# Mutating a minibinder against a bacterial putative pterin-4-alpha-carbinolamine dehydratase

Target sequence: MSELAEKECVPCKGGVPPLKGEELERLARQLPGWEVVDEHHLRRSFRFRNFREALDFVNRVGELAEEQNHHPDICFGWGRAEITVFTHKIDGLTESDFVFAAKVDRL

Starting binder sequence: QPPEYISEDMSDEEIMAFEMKQLGLSEKEFDDKVVEAEDYLEEKGDKELAKRYDEAHENDFENGSKKTRKEFGEVRLELIQAYLAAVA

The two are predicted to dock like this:
């Protein structure tokens, strides 16, 4: 279990560079189920047995997003949900994106 | 003219609508029956069909092509039909 999930998402000040290179890789290794795309966003798909289960999961992710004030993009359908997260203010990845992803994994 | 079979030209939504019509199930019943059917067949029924269903589901999840979508729908229909026949 990742210790990241025990942290809280922190507002981004802006003007700071996105995570890249070794620091990005260090965080990504803590979340092996998540894909790092173009050093820009995290993405993970989740499989469910029917639409109801996917909908319930998406609602739980939404509640988490409101709680953390950190909001992903969500696409879902019958038996599937895809969560994409990055920090819009800097158009890239921050530690809070990894914290959020780790919390999603615990839902 | 309504479709007579599942084809690669059909969307996920069209495939599911076809299956619900063939089975005489509402959307909620369809969702419930998929879970019931898989659990029943894996434990008490046609375990090979339950395995084929899980493999088709995983293949479509991993690949998401017209072919895998069609094949998943076909096995899902077969799964529910086998379950309903077994518990009738």
């Amino acid at each position: 279990m990742s210790e990241l999930a025990e942290k809280e998402c922190v507002p981004c000040k802006g003007g700071v560079p996105p995570l890249k290179g070794e620091e990005l890789e260090r965080l990504a290794r803590q979340l092996p189920g998540w894909e790092v795309v173009d050093e820009h966003h995290l993405r993970r798909s989740f499989r469910f047995r029917n639409f109801r289960e996917a909908l319930d999961f998406v609602n739980r992710v939404g509640e988490l997003a409101e709680e953390q004030n950190h909001h992903p993009d969500i696409c879902f359908g019958w038996g599937r949900a895809e969560i994409t997260v990055f920090t819009h203010k800097i158009d890239g990845l921050t530690e809070s994106d990894f914290v959020f992803a780790a919390k999603v994994d615990r839902l | 003219q309504p479709p007579e079979y599942i084809s690669e030209d059909m969307s996920d939504e069209e495939i599911m609508a076809f299956e619900m019509k063939q089975l005489g199930l509402s959307e909620k019943e369809f969702d419930d029956k998929v879970v019931e059917a898989e659990d029943y067949l894996e434990e008490k029924g046609d375990k090979e069909l339950a395995k084929r269903y899980d493999e088709a589901h995983e293949n479509d999840f991993e690949n998401g092509s017209k072919k895998t979508r069609k094949e998943f729908g076909e096995v899902r229909l077969e799964l529910i039909q086998a379950y309903l026949a077994a518990v009738a």

All structures and binding effects described here are computed predictions, and none has been measured.

## E58->Q

Does binder E58, which forms a salt bridge from helix 3 to target R47, need its charge? The glutamine candidate is predicted to bind far worse than the start, which remains the working design. No reliable bound arrangement emerges. Glutamine is similar in size but neutral, so the lost charge probably matters.

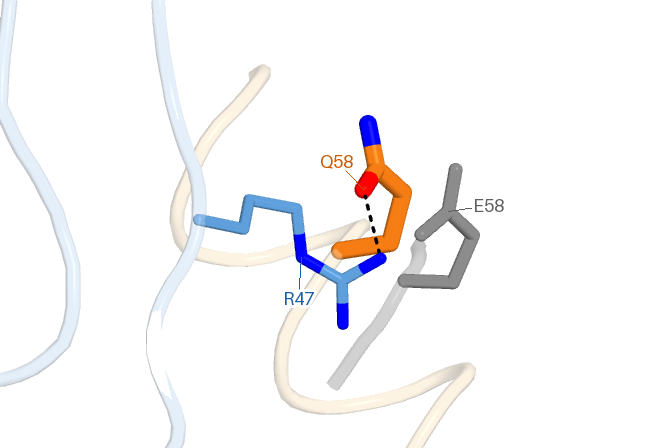
E58->Q beside target R47, with the old side chain gray, the new one orange and the target blue. Only one of the repeated predictions is pictured each time, with dashes for its possible hydrogen bonds; the text goes by what most predictions agree on, which may be fewer bonds.

## V34->I

Binder V34, in helix 2, rests against target W78, so what does an extra carbon do? It is predicted to impair binding severely, leaving the binder's placement uncertain. Both side chains are hydrophobic, which suggests that space is tight.

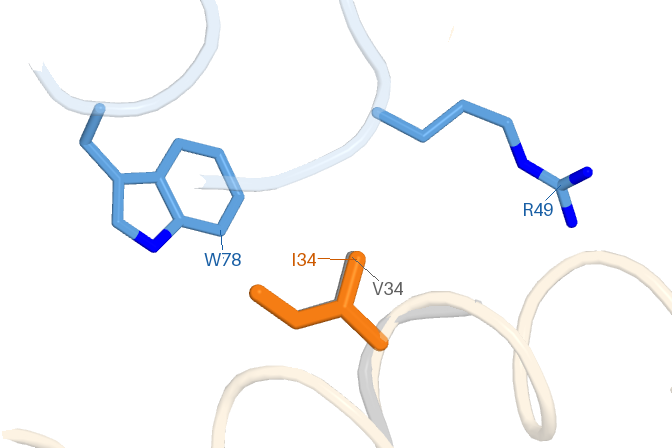
V34->I overlaid on the working design's pose, with target R49 and W78.

## E58->N/F61->H

What if the binder changes both E58, the partner of target R47, and F61, which lies across target strand residues S45, F46, R47 and R80? This candidate is a far poorer predicted binder, with no dependable pose. Lost charge, a smaller and more polar ring, or both could be responsible.

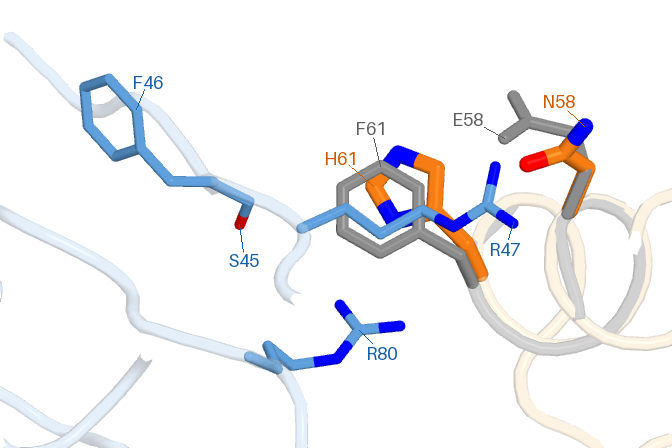
E58->N/F61->H overlaid on the working pose, with target S45, F46, R47 and R80.

## E58->D/F72->V

Binder E58 pairs with target R47, while F72 in helix 4 touches target W78. How do smaller side chains fare? The candidate is predicted to bind much worse, and its contacts are unresolved. Aspartate may not reach far enough, or valine may leave a gap.

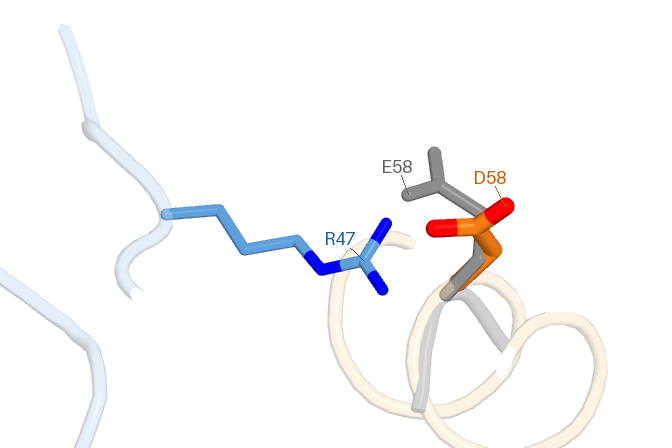
E58->D overlaid on the working pose, with target R47.

## H57->D

Binder H57 lies against target R47 and hydrogen-bonds to it. Can an acid take its place? Aspartate is predicted to impair binding greatly, and no clear complex emerges. Its complementary charge apparently cannot replace the ring's packing and reach.

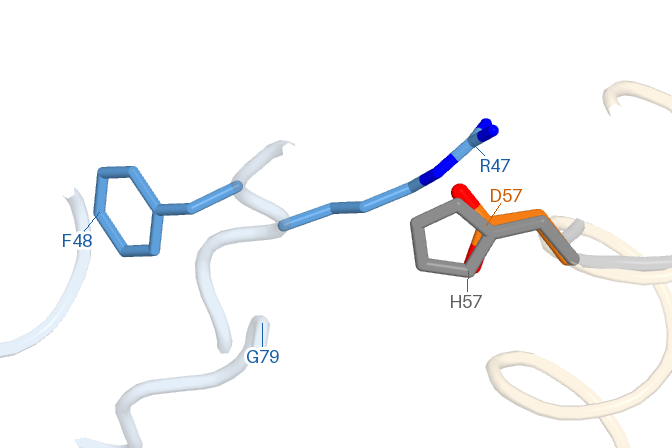
H57->D overlaid on the working pose, with target R47, F48 and G79.

## D31->Y/V34->Q

In binder helix 2, D31 contacts target N50 and hydrogen-bonds to target W78 and the R52 backbone, while V34 touches that same tryptophan. What follows when both change? The result is a much poorer predicted binder that cannot be placed reliably. Tyrosine may disrupt the hydrogen bonds, and glutamine may be too long or polar.

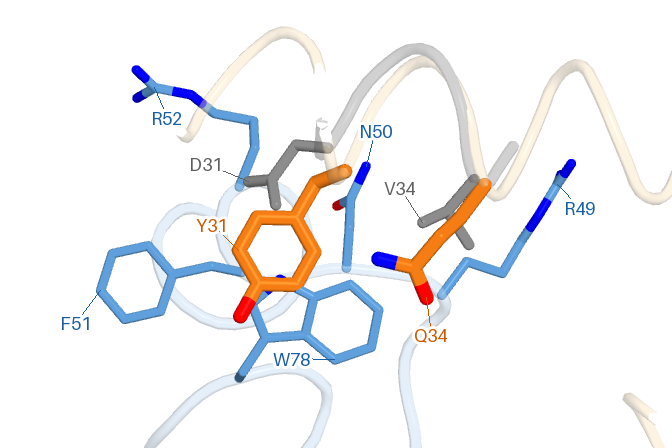
D31->Y/V34->Q overlaid on the working pose, with target R49, N50, F51, R52 and W78.

## V34->F/R76->L

Target W78 meets binder V34 closely and binder R76 only lightly. What do phenylalanine and leucine do there? Together they are predicted to impair binding sharply, with no trustworthy pose. Crowding at position 34 would fit the isoleucine result, though losing the arginine may also count.

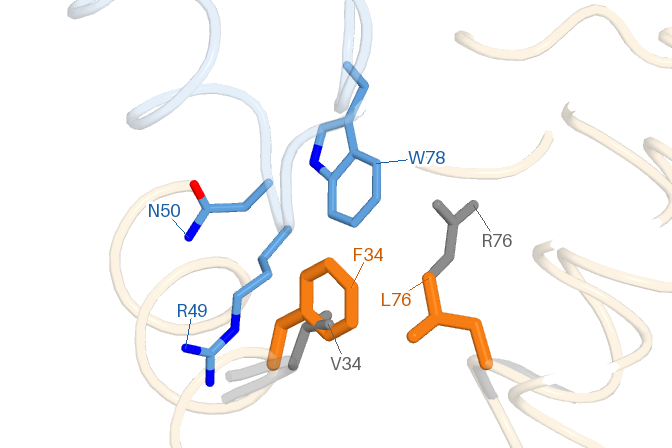
V34->F/R76->L overlaid on the working pose, with target R49, N50 and W78.

## M16->S

Can serine stand in for binder M16, which reaches from helix 1 to target W78? The candidate is predicted to bind worse, though the drop is smaller than the preceding ones. Its placement is uncertain, but short, polar serine probably removes some of the tryptophan's hydrophobic cover.

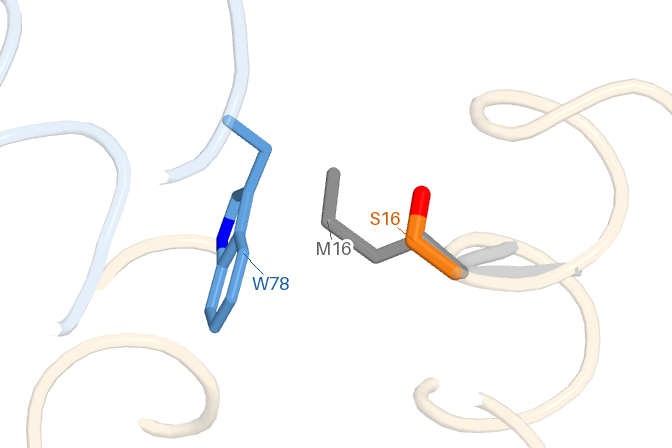
M16->S overlaid on the working pose, with target W78.

## D31->N

Binder D31 hydrogen-bonds to target W78 and the R52 backbone, so how does its neutral counterpart compare? Asparagine gives a far poorer predicted binder without a settled pose. Those target NH groups probably favor a charged carboxylate, whose oxygens both accept hydrogen bonds.

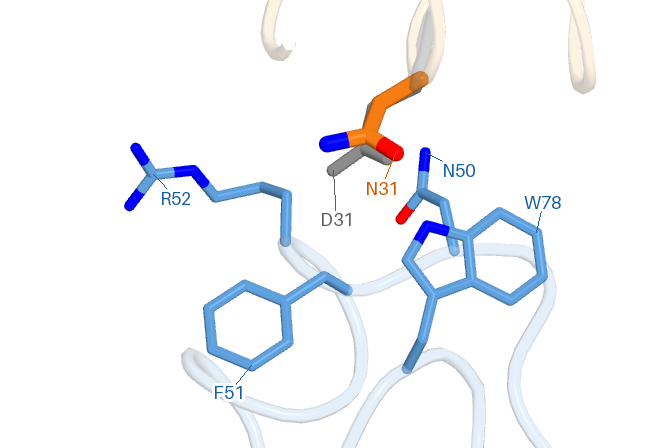
D31->N overlaid on the working pose, with target N50, F51, R52 and W78.

## D31->Y

What does tyrosine alone do where binder D31 meets target N50, R52 and W78? It is predicted to impair binding heavily, even with binder V34 intact. The new contacts are uncertain, but a bulky neutral ring seems ill suited to this polar niche.

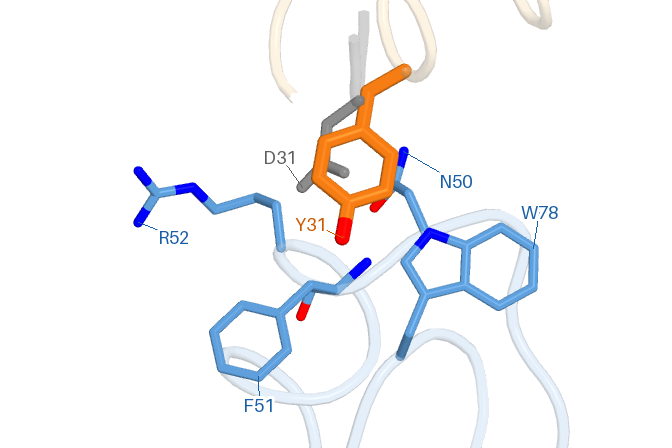
D31->Y with target N50, F51, R52 and W78.

## D54->W

Binder D54, in helix 3, also forms a salt bridge with target R47. Can an aromatic ring serve instead? This candidate is predicted to bind far worse and has no convincing pose. Tryptophan can stack against arginine, but here a compact acid appears more useful.

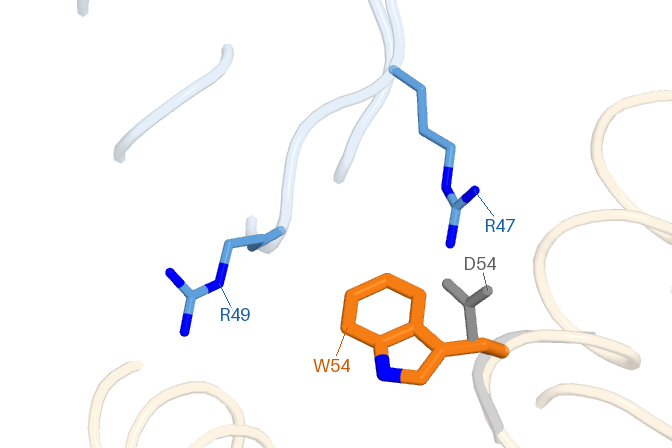
D54->W overlaid on the working pose, with target R47 and R49.

## D31->Y/V35->H

What happens when tyrosine replaces binder D31, beside target N50, R52 and W78, and histidine replaces binder V35, which leans on target R49? The pair makes a much poorer predicted binder with an unresolved interface. Tyrosine alone already causes a large drop, so histidine's effect is unknown.

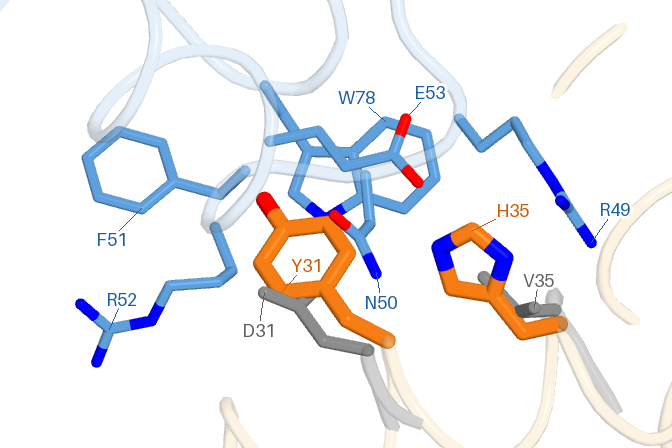
D31->Y/V35->H overlaid on the working pose, with target R49, N50, F51, R52, E53 and W78.

## E58->L

Could hydrophobic contact replace the salt bridge between binder E58 and target R47? Leucine is predicted to impair binding greatly, and the binder finds no clear position. As with glutamine, the missing negative charge is the likely cause.

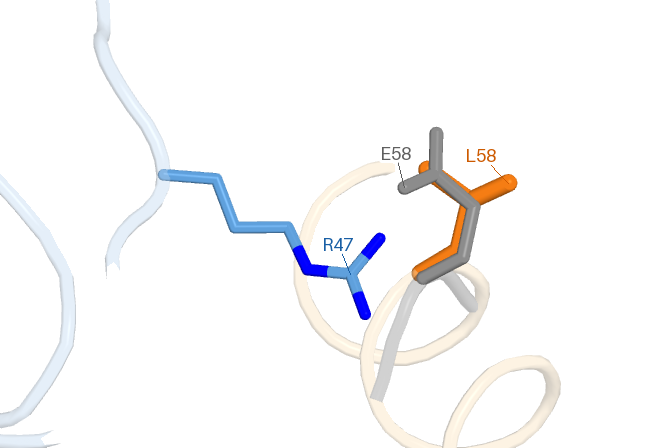
E58->L overlaid on the working pose, with target R47.

## D12->E

Binder D12, in helix 1, makes no lasting contact with the target. What does lengthening it do? The candidate is predicted to bind far better and becomes the working design.

E12 makes no lasting contact either. Elsewhere, binder D31 gains a hydrogen bond to target N50 and packing against target F51, while binder V35 now touches target N50. Helix 2 may sit more snugly against this loop, but the contacts do not explain how the mutation would cause that.

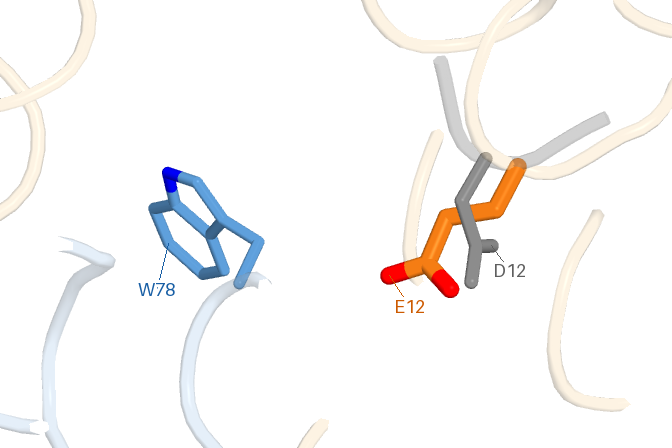
D12->E with target W78.

## V34->F

With E12 in the binder, how does phenylalanine fare where V34 meets target W78? The candidate is a far poorer predicted binder than the new working design and lacks a reliable pose. Every replacement tried here is larger than valine, making crowding a plausible common cause.

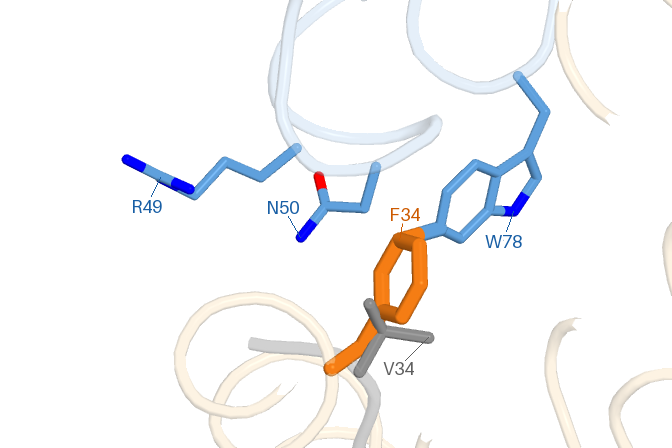
V34->F with target R49, N50 and W78.

## Y53->F/E58->Q

Binder Y53 grazes target R49 and W78, and binder E58 pairs with target R47. What if the first loses its hydroxyl and the second its charge? The candidate is predicted to bind worse, so neither mutation is kept.

F53 has no persistent target contact. Q58 hydrogen-bonds to target R47, and binder H57 gains such a bond too, but the salt bridge is gone. Target N50 also loses its recently gained contacts with binder D31 and V35. Neutral hydrogen bonds seem an incomplete substitute for the charge pair, although Y53->F may contribute.

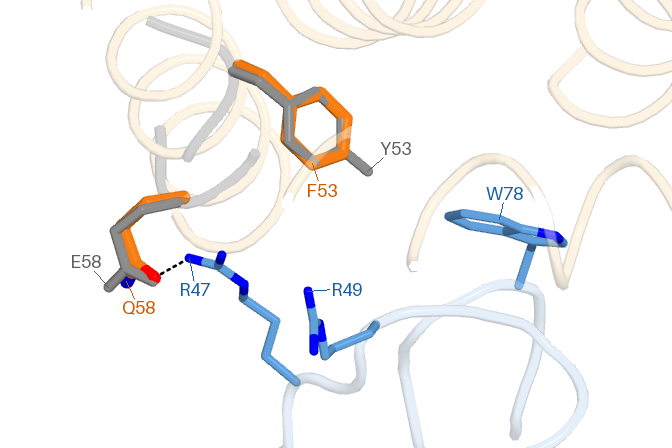
Y53->F/E58->Q with target R47, R49 and W78.

## R76->H

Binder R76, in helix 4, only brushes target W78. Does swapping it for histidine matter? The mutation is predicted to impair binding severely and is set aside. No dependable complex emerges, and so light a contact does not explain the drop. Arginine's length or charge might support the binder's own structure.

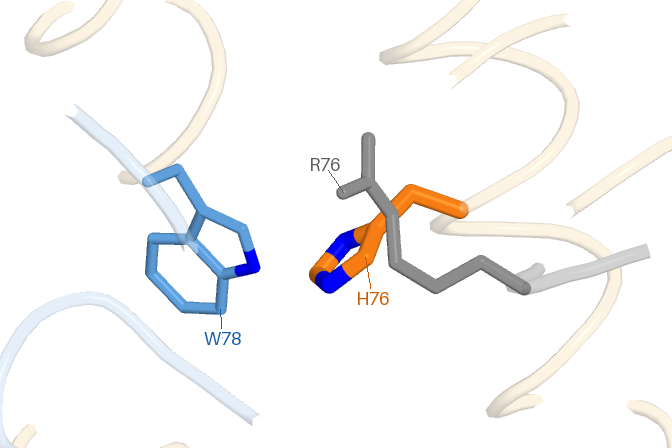
R76->H with target W78.

## E13->D/E27->F

Neither E13 in binder helix 1 nor E27 in helix 2 consistently touches the target. What comes of a shorter acid and an aromatic ring? Together they are predicted to improve binding, and both join the working design.

F27 nestles against target F51 and W78, while D13 has no regular target contact. Binder E38 loses a salt bridge with target R49. The added aromatic packing plausibly outweighs that loss, but neither mutation is tested alone.

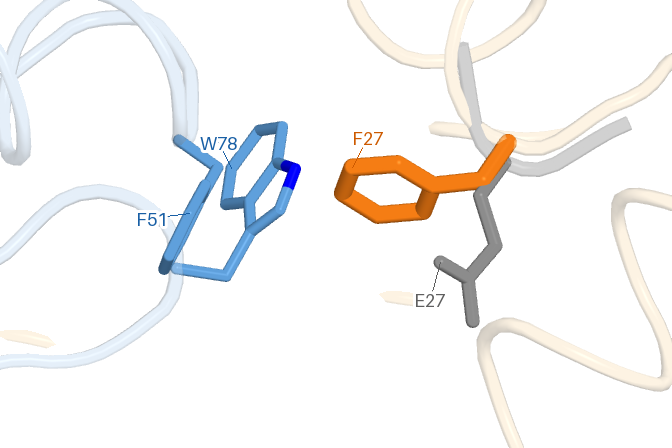
E27->F with target F51 and W78.

## D12->E/E13->D/E27->F together

The best design overall carries these three mutations. It is a far better predicted binder than the start, and its interface is modelled with confidence.

Final binder sequence: QPPEYISEDMSEDEIMAFEMKQLGLSFKEFDDKVVEAEDYLEEKGDKELAKRYDEAHENDFENGSKKTRKEFGEVRLELIQAYLAAVA

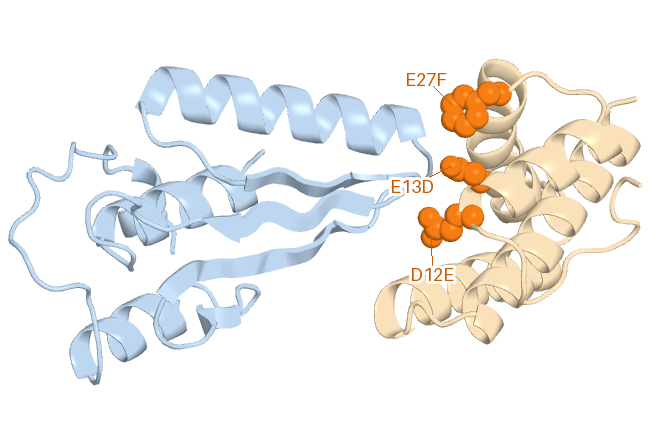
The whole final complex, with the target pale blue, the binder pale orange and side chains that differ from the start as orange spheres.

The predictions favor a hydrophobic surround for target W78, built from binder M16, F30, a compact V34 and F72. In the best design, binder R76 also lies against that ring, and F27 extends the patch to target F51. Along the neighboring target loop, they favor aspartate at binder position 31, which hydrogen-bonds to target N50, W78 and the F51 and R52 backbone. Binder V35 and D39 meet target R49 through packing and a salt bridge, respectively.

Around target R47, the favored binder has acids at D54 and E58, a histidine ring at 57, and F61 spread across the strands. Glutamate is preferred to aspartate at binder position 12, despite making no direct contact that persists. The predictions argue against removing the charge at binder positions 31, 54 or 58, enlarging V34, trading M16 or H57 for a small polar residue, or treating R76 as dispensable.